Biochemist: The target is an IS110 family transposase from Mycobacteriales, possibly a single domain of it: MALRQRVWIGIDVGKASHHVCVVDDRGKPCWAGKIGNDQRSIESVIDRARETAIELRWAIDLTSPLAALLITTLLAASEQVDVPRIFRSRFG

The starting nanobody, numbered sequentially along its chain, is: QVQLVESGGGLVQPGGRLRLSCAASGFTSNKYNAQWYRQSPGTERELVAAITSSGRNTDYGDSVKGRFTISRDNAKTTVYLEMNSLKPEDTATYYCSAFYRGNRYWGRGTQVTVSS

Predicted complex (target, then binder):
């Protein structure tokens, strides 16, 4: 099937940029990349992720103060951010 | 409140056609991926077709590929399933489903019965 049932999008937050890693339910990498910490770059990764799977689960380390724009942009795009323990279990 | 309402089910002969509709309300945007599932008695619910929020990507269960087509009209907030060359094995309750804001929503279902 071209569309996966679910992907997990883990984002390791940074000051100028973020590292994005997308895995399936078995933890197999689908793609990874670096995105700018700006609204347009974040919106672009959301749009890309929406084309790959039926369900999207966003896992972000919420202990970082650098995640504010990322989280705000995800919420504005009608996405939901999952808790840090999901991030650690899916992305190490 | 998010609500999905299916329509278009019914009784049809083998080889026939039906078009199912799923009207969505209570969504604040068209940013939801949508699917059709089906379930017959004694079986688990199975994915029939899926469509992304943009409408650009679709996928199908192996048993319906080439016979069923999922589509969407975002201006009407409606998702469709065109079912052609229907077989008795397609008899099931068909459910519209959407994944939106991290949650999965279900309609109540519409019955499709394929019998001579």
């Amino acid at each position: 099937m071209a569309l996966r049932q679910r992907v997990w999008i883990g984002i390791d937050v940074g000051k100028a940029s973020h590292h994005v890693c997308v895995v399936d339910d078995r933890g197999k990498p689908c793609w990874a990349g670096k995105i700018g910490n700006d609204q347009r770059s974040i919106e672009s990764v959301i749009d890309r992720a929406r084309e790959t799977a039926i369900e999207l689960r966003w896992a972000i380390d919420l202990t970082s103060p650098l995640a504010a724009l990322l989280i705000t942009t995800l919420l504005a795009a009608s996405e939901q951010v999952d808790v840090p323990r999901i991030f650690r279990s899916r992305f190490g | 409140q998010v609500q999905l309402v299916e329509s278009g089910g019914g009784l049809v002969q083998p080889g026939g056609r039906l078009r199912l509709s799923c009207a969505a309300s209570g969504f604040t945007s068209n940013k939801y991926n949508a699917q059709w599932y089906r379930q017959s008695p004694g079986t688990e619910r199975e994915l029939v077709a899926a469509i992304t929020s943009s409408g650009r990507n679709t996928d199908y269960g192996d048993s319906v590929k080439g016979r069923f087509t999922i589509s969407r009209d975002n201006a009407k907030t409606t998702v469709y399933l065109e079912m052609n060359s229907l077989k008795p094995e397609d008899t099931a309750t068909y459910y519209c489903s959407a994944f939106y804001r991290g949650n999965r929503y279900w309609g109540r279902g519409t019955q499709v019965t394929v019998s001579s």

Structural biologist: Every structure and binding outcome here is predicted rather than measured.

Biochemist: What does p.Arg104Tyr do in the nanobody's CDR3?

Structural biologist: Computed binding goes up, making this the working design. Arginine forms a salt bridge with Glu55, on a target strand. Tyrosine still packs there and hydrogen-bonds to both Glu55 and the target's Gln5, while binder Arg101 gains a backbone-to-backbone bond with target Ser78. These additions apparently outweigh the lost charge pairing.

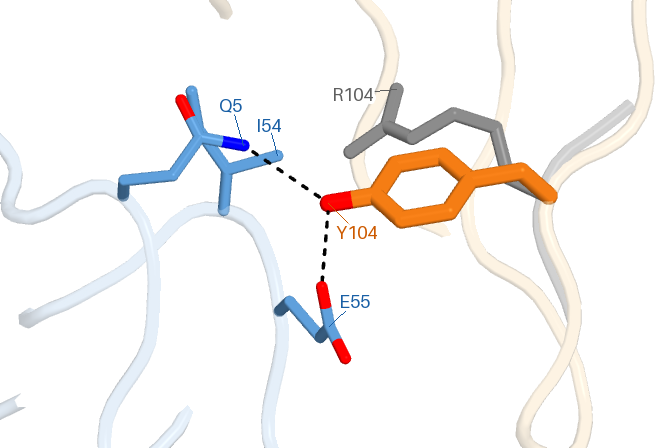
The p.Arg104Tyr swap beside target Gln5, Ile54 and Glu55, with the old side chain gray, the new one orange and target residues blue. The close-ups each come from a single predicted structure, whose polar contacts are dashed; the discussion ignores those that don't recur across predictions.

Biochemist: And p.Asn33His/p.Tyr100Trp, in CDR1 and CDR3?

Structural biologist: This is expected to be a stronger binder, so both swaps stay. Asn33 hydrogen-bonds to the target backbone at Ala53 and Ile54; histidine bonds at Arg50 and Ala53, keeps the Ile54 packing and adds packing on Arg50. Trp100 rests on target Ser78 as tyrosine does, and binder Asn57 loses its bond to Glu51's backbone. Neither swap can be credited separately.

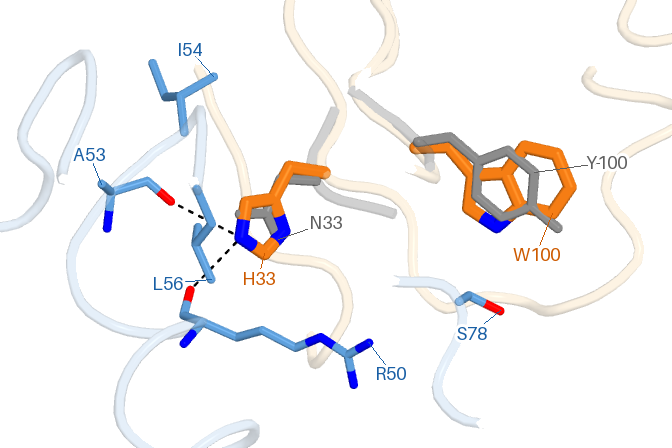
The p.Asn33His/p.Tyr100Trp swaps with target Arg50, Ala53, Ile54, Leu56 and Ser78.

Biochemist: How does p.Ser29Asn fare in CDR1?

Structural biologist: Computed binding rises, and Asn29 joins the working design. Either side chain hydrogen-bonds to target Ser78, so the benefit may lie elsewhere. Binder Lys31 trades an uncomfortable like-charge contact with target Arg50 for a backbone hydrogen bond, and binder Ser53 also bonds to Arg50, although Trp100 eases off Ser78.

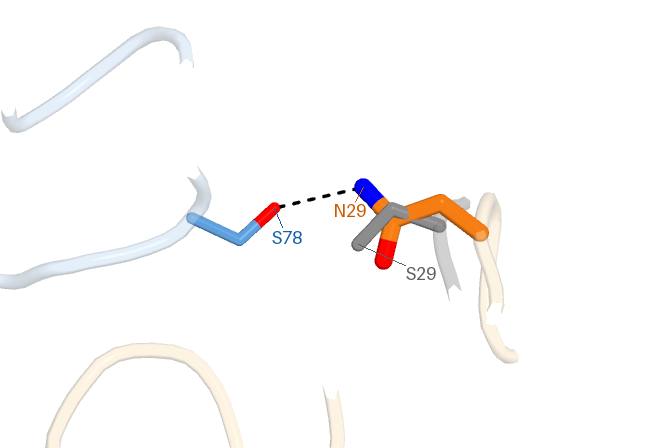
The p.Ser29Asn swap beside target Ser78.

Biochemist: What about p.Tyr104Thr?

Structural biologist: It is expected to be a weaker binder, so tyrosine stays. Threonine only grazes target Glu55, and the hydrogen bonds to Glu55 and Gln5 disappear. It too has a hydroxyl, but probably lacks the reach.

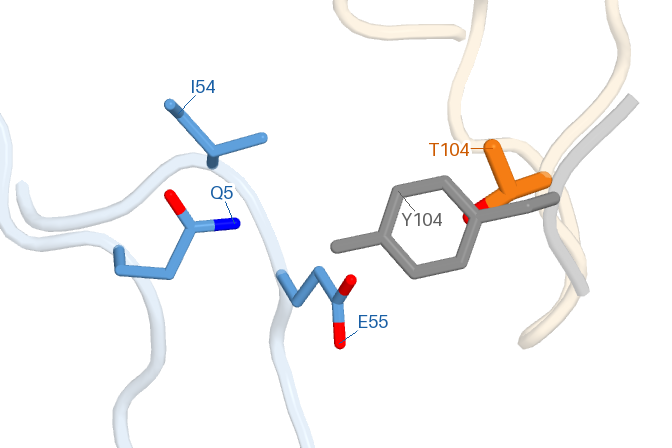
The p.Tyr104Thr swap with target Gln5, Ile54 and Glu55.

Biochemist: In CDR2, what happens with p.Thr52Tyr?

Structural biologist: Computed binding drops sharply, and the swap is discarded. The binder's threonine packs against target Leu3 and Glu51 and hydrogen-bonds to Glu51. Tyrosine yields no reliable bound structure, so crowding by its ring is only a guess.

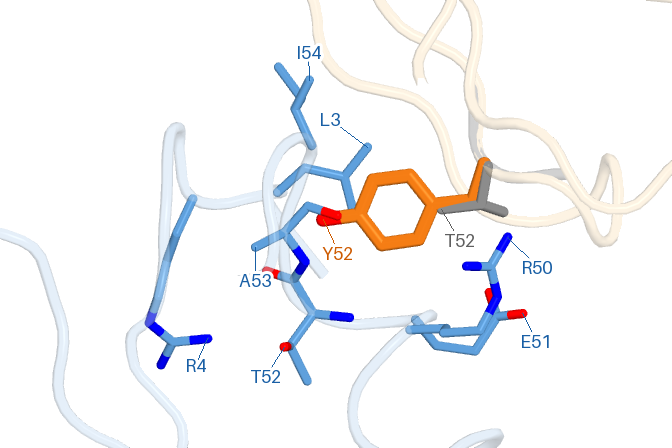
The p.Thr52Tyr variant overlaid on the earlier design's pose, with target Leu3, Arg50, Glu51 and Ile54 among the residues drawn.

Biochemist: And next door, p.Ser53Trp?

Structural biologist: That design is expected to be a much weaker binder, so serine remains. Its small hydroxyl side chain bonds to Arg50 on the target helix. Tryptophan may be too bulky there, but the complex is too uncertain to tell.

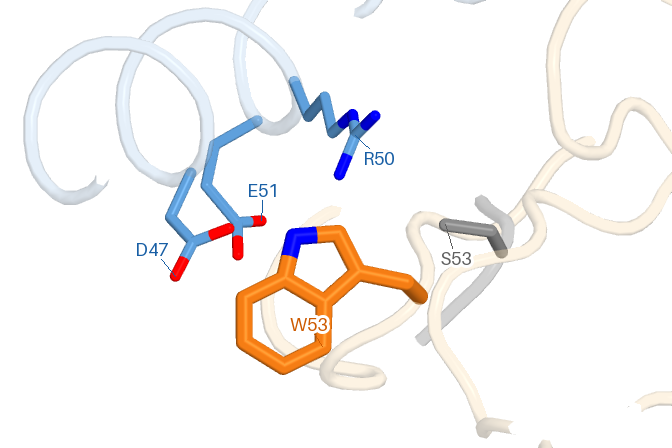
The p.Ser53Trp swap near target Asp47, Arg50 and Glu51.

Biochemist: What does p.Gly102Arg do in CDR3?

Structural biologist: Computed binding falls steeply, and we keep glycine, whose backbone hydrogen-bonds to target Arg57. Arginine instead lies along target Ser78, Glu79 and Gln80, bonding to Gln80. Despite some gains elsewhere, binder Asn29 loses its bond to Ser78 and Lys31 its bond to Arg50, suggesting that the new side chain shifts the whole fit.

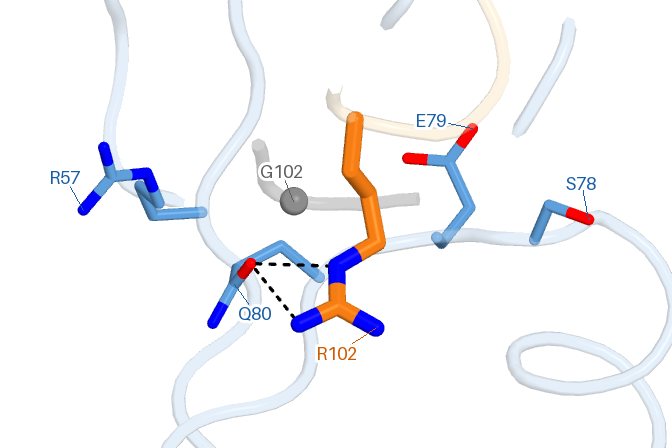
The p.Gly102Arg swap with target Arg57, Ser78, Glu79 and Gln80.

Biochemist: How about p.Asn29His?

Structural biologist: A far weaker binder is expected, so asparagine stays. Histidine loses the hydrogen bond to target Ser78 and finds no lasting partner, while binder Phe99 and Gly102 let go of target Arg57. A ring may fit poorly where serine and asparagine can both bond.

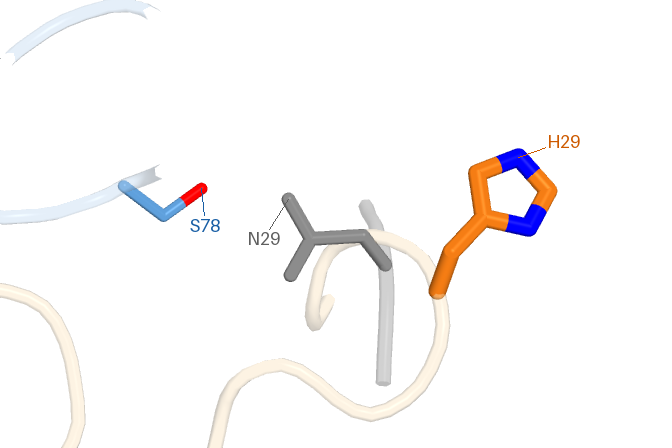
The p.Asn29His swap beside target Ser78.

Biochemist: Does the framework swap p.Leu47Trp matter?

Structural biologist: Computed binding is essentially unchanged, and the working design keeps leucine. Leucine packs on target Ile54, whereas tryptophan merely brushes target Gln5. Binder Phe99 picks up Ile54 and Gln35 bonds to Gln5, which may compensate, though binder Asp59 loses its packing on target Ala2.

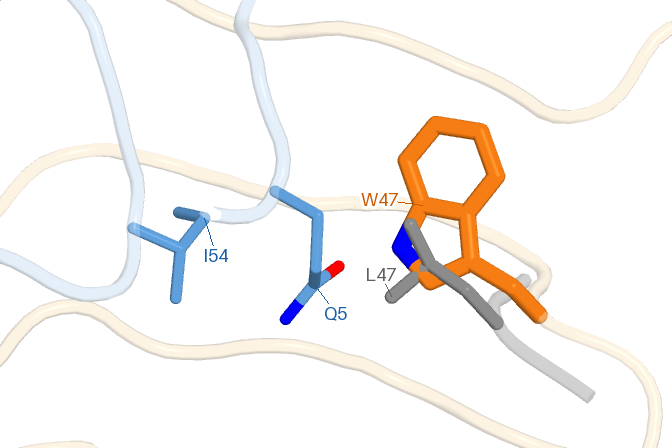
The p.Leu47Trp swap with target Gln5 and Ile54.

Biochemist: What comes of p.Thr52Asn/p.Trp100Met?

Structural biologist: Computed binding goes down a long way, and neither swap is kept. No dependable pose emerges. Binder Thr52 has close contacts with target Leu3 and Glu51 to lose, while Trp100 hardly meets Ser78. That makes position 52 the likelier cause, though the pairing leaves it open.

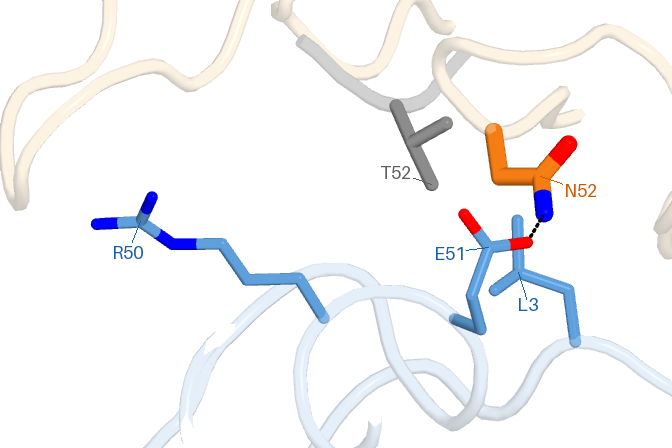
The p.Thr52Asn swap with target Leu3, Arg50 and Glu51.

Biochemist: And p.Gly102Asp?

Structural biologist: This is expected to be a much weaker binder, so glycine stays. Aspartate packs on target Arg57 and Gln80 and forms a salt bridge with Arg57 in place of glycine's backbone bond. But binder Lys31 and Ser53 lose their bonds to Arg50, and Lys31's like-charge contact returns. An attractive local charge pair seemingly cannot offset that disturbance.

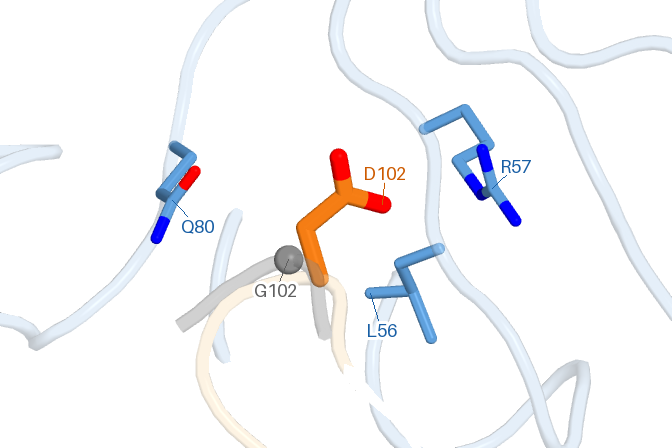
The p.Gly102Asp swap with target Leu56, Arg57 and Gln80.

Biochemist: What about the neighboring CDR3 swap, p.Asn103Arg?

Structural biologist: Computed binding holds about level, and the swap is not carried forward. Asparagine only skims target Gln80, and arginine makes no persistent contact, so this position probably contributes little. Binder Phe99 slips off target Arg57 without evident cost.

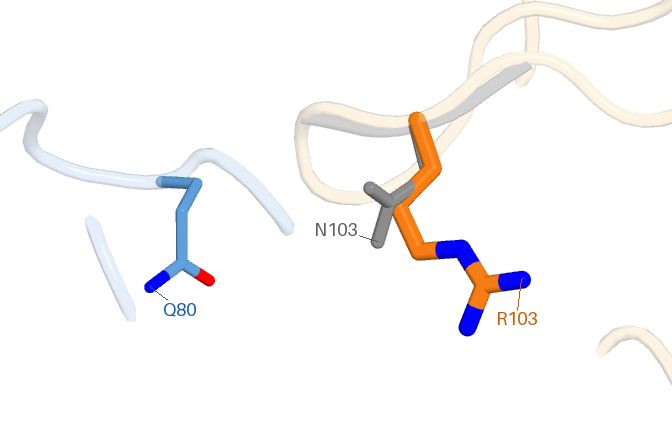
The p.Asn103Arg swap near target Gln80.

Biochemist: How does p.Ser54His fare in CDR2?

Structural biologist: Computed binding plunges, so serine is retained. Histidine preserves the hydrogen bond to target Glu51, but binder Arg56 loses its salt bridge to that glutamate. Binder Lys31 and Ser53 also lose their bonds to Arg50, with Lys31 again near its positive charge. The larger ring plausibly unsettles this polar network.

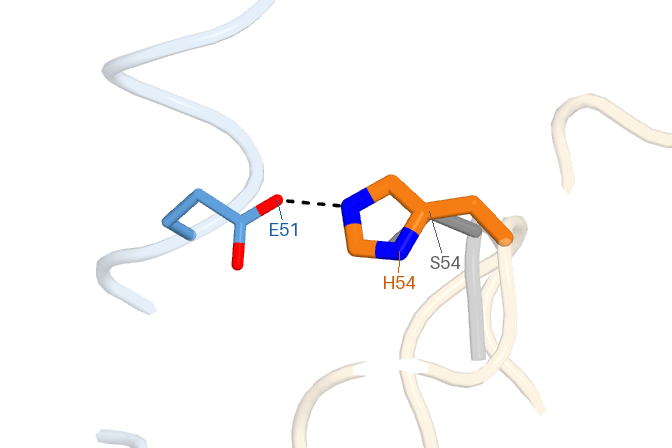
The p.Ser54His swap beside target Glu51.

Biochemist: And p.Phe99Tyr, in CDR3?

Structural biologist: It is expected to bind about as well, and phenylalanine stays. Phenylalanine packs on target Glu55 and Arg57; tyrosine keeps the Glu55 packing and hydrogen-bonds to the backbone of target Leu56. Binder Gly102 loses its bond to Arg57, so the exchange looks roughly even.

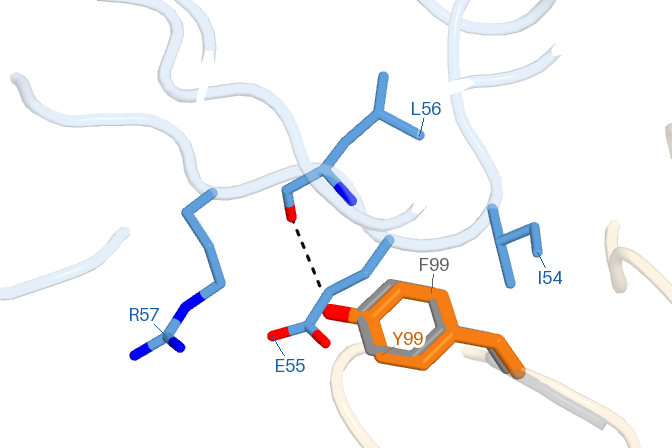
The p.Phe99Tyr swap with target Ile54, Glu55, Leu56 and Arg57.

Biochemist: What happens with p.Asn29Tyr/p.Lys31Asn in CDR1?

Structural biologist: The pair is expected to make a far weaker binder and is set aside. Tyr29 loses the bond to target Ser78 and has no stable contact. Asn31 bonds to Ser78 and the backbone of target Ala77, but Lys31's bond to Arg50 is gone, as is Ser53's. Packing on target Ile54 and Arg57 also thins. Tyr29 echoes His29, though either swap could be responsible.

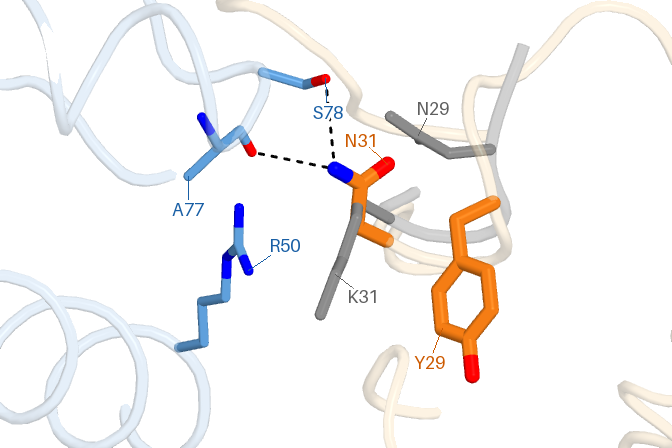
The p.Asn29Tyr/p.Lys31Asn swaps with target Arg50, Ala77 and Ser78.

Biochemist: And p.Gly102Val?

Structural biologist: Computed binding goes down heavily, so glycine remains. Valine packs on target Gln80 without the backbone bond to Arg57, and binder Lys31 and Ser53 again lose their Arg50 bonds. Positive, negative and hydrophobic replacements all fare badly, suggesting a need for glycine's smallness or flexibility. The Arg57 bond alone is an unlikely explanation, since the Tyr99 design loses it with little effect.

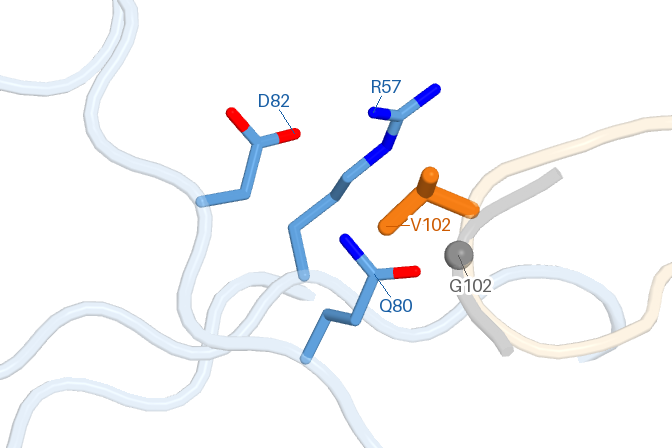
The p.Gly102Val swap with target Arg57, Gln80 and Asp82.

Biochemist: Which design is best overall?

Structural biologist: The one carrying p.Ser29Asn/p.Asn33His/p.Tyr100Trp/p.Arg104Tyr, which has a confidently modelled interface and is expected to be a much stronger binder than the start: QVQLVESGGGLVQPGGRLRLSCAASGFTNNKYHAQWYRQSPGTERELVAAITSSGRNTDYGDSVKGRFTISRDNAKTTVYLEMNSLKPEDTATYYCSAFWRGNYYWGRGTQVTVSS

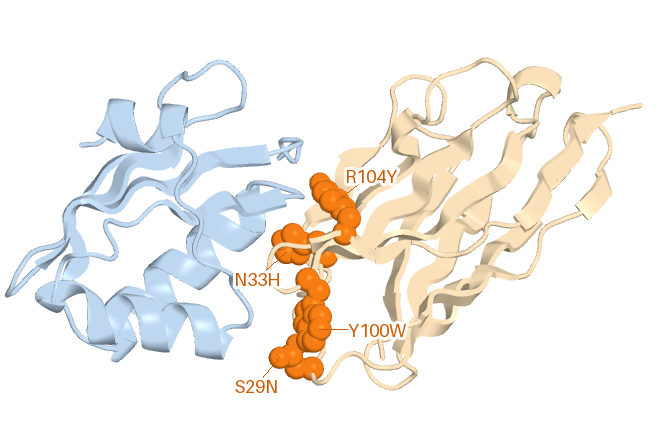
The final complex, with the target pale blue, the binder pale orange and side chains that differ from the start as orange spheres.

Biochemist: So what does this target want from a binder?

Structural biologist: The predictions favor a polar network around the target's helical Arg50 and Glu51, supplied by the binder's small Thr52, Ser53 and Ser54, along with Arg56, Asn57, His33 and Lys31's backbone. Binder His33, Gln35, Leu47 and Ala50 cover target Ile54, while Asp59 holds the loop at Ala2 and Leu3.

Along the target's Glu55 to Arg57 strand, they favor an aromatic residue at binder position 99, glycine at 102 and tyrosine at 104, long enough to bond to both Gln5 and Glu55. Target Ser78 suits a compact hydrogen-bonding side chain at binder position 29, preferably asparagine, supported by Arg101's backbone.

Binder positions 47 and 103 appear more tolerant. The predictions argue against rings at 29 and 52 through 54, a short side chain at 104, replacing Gly102, and gaining a local contact at the expense of the network around Arg50.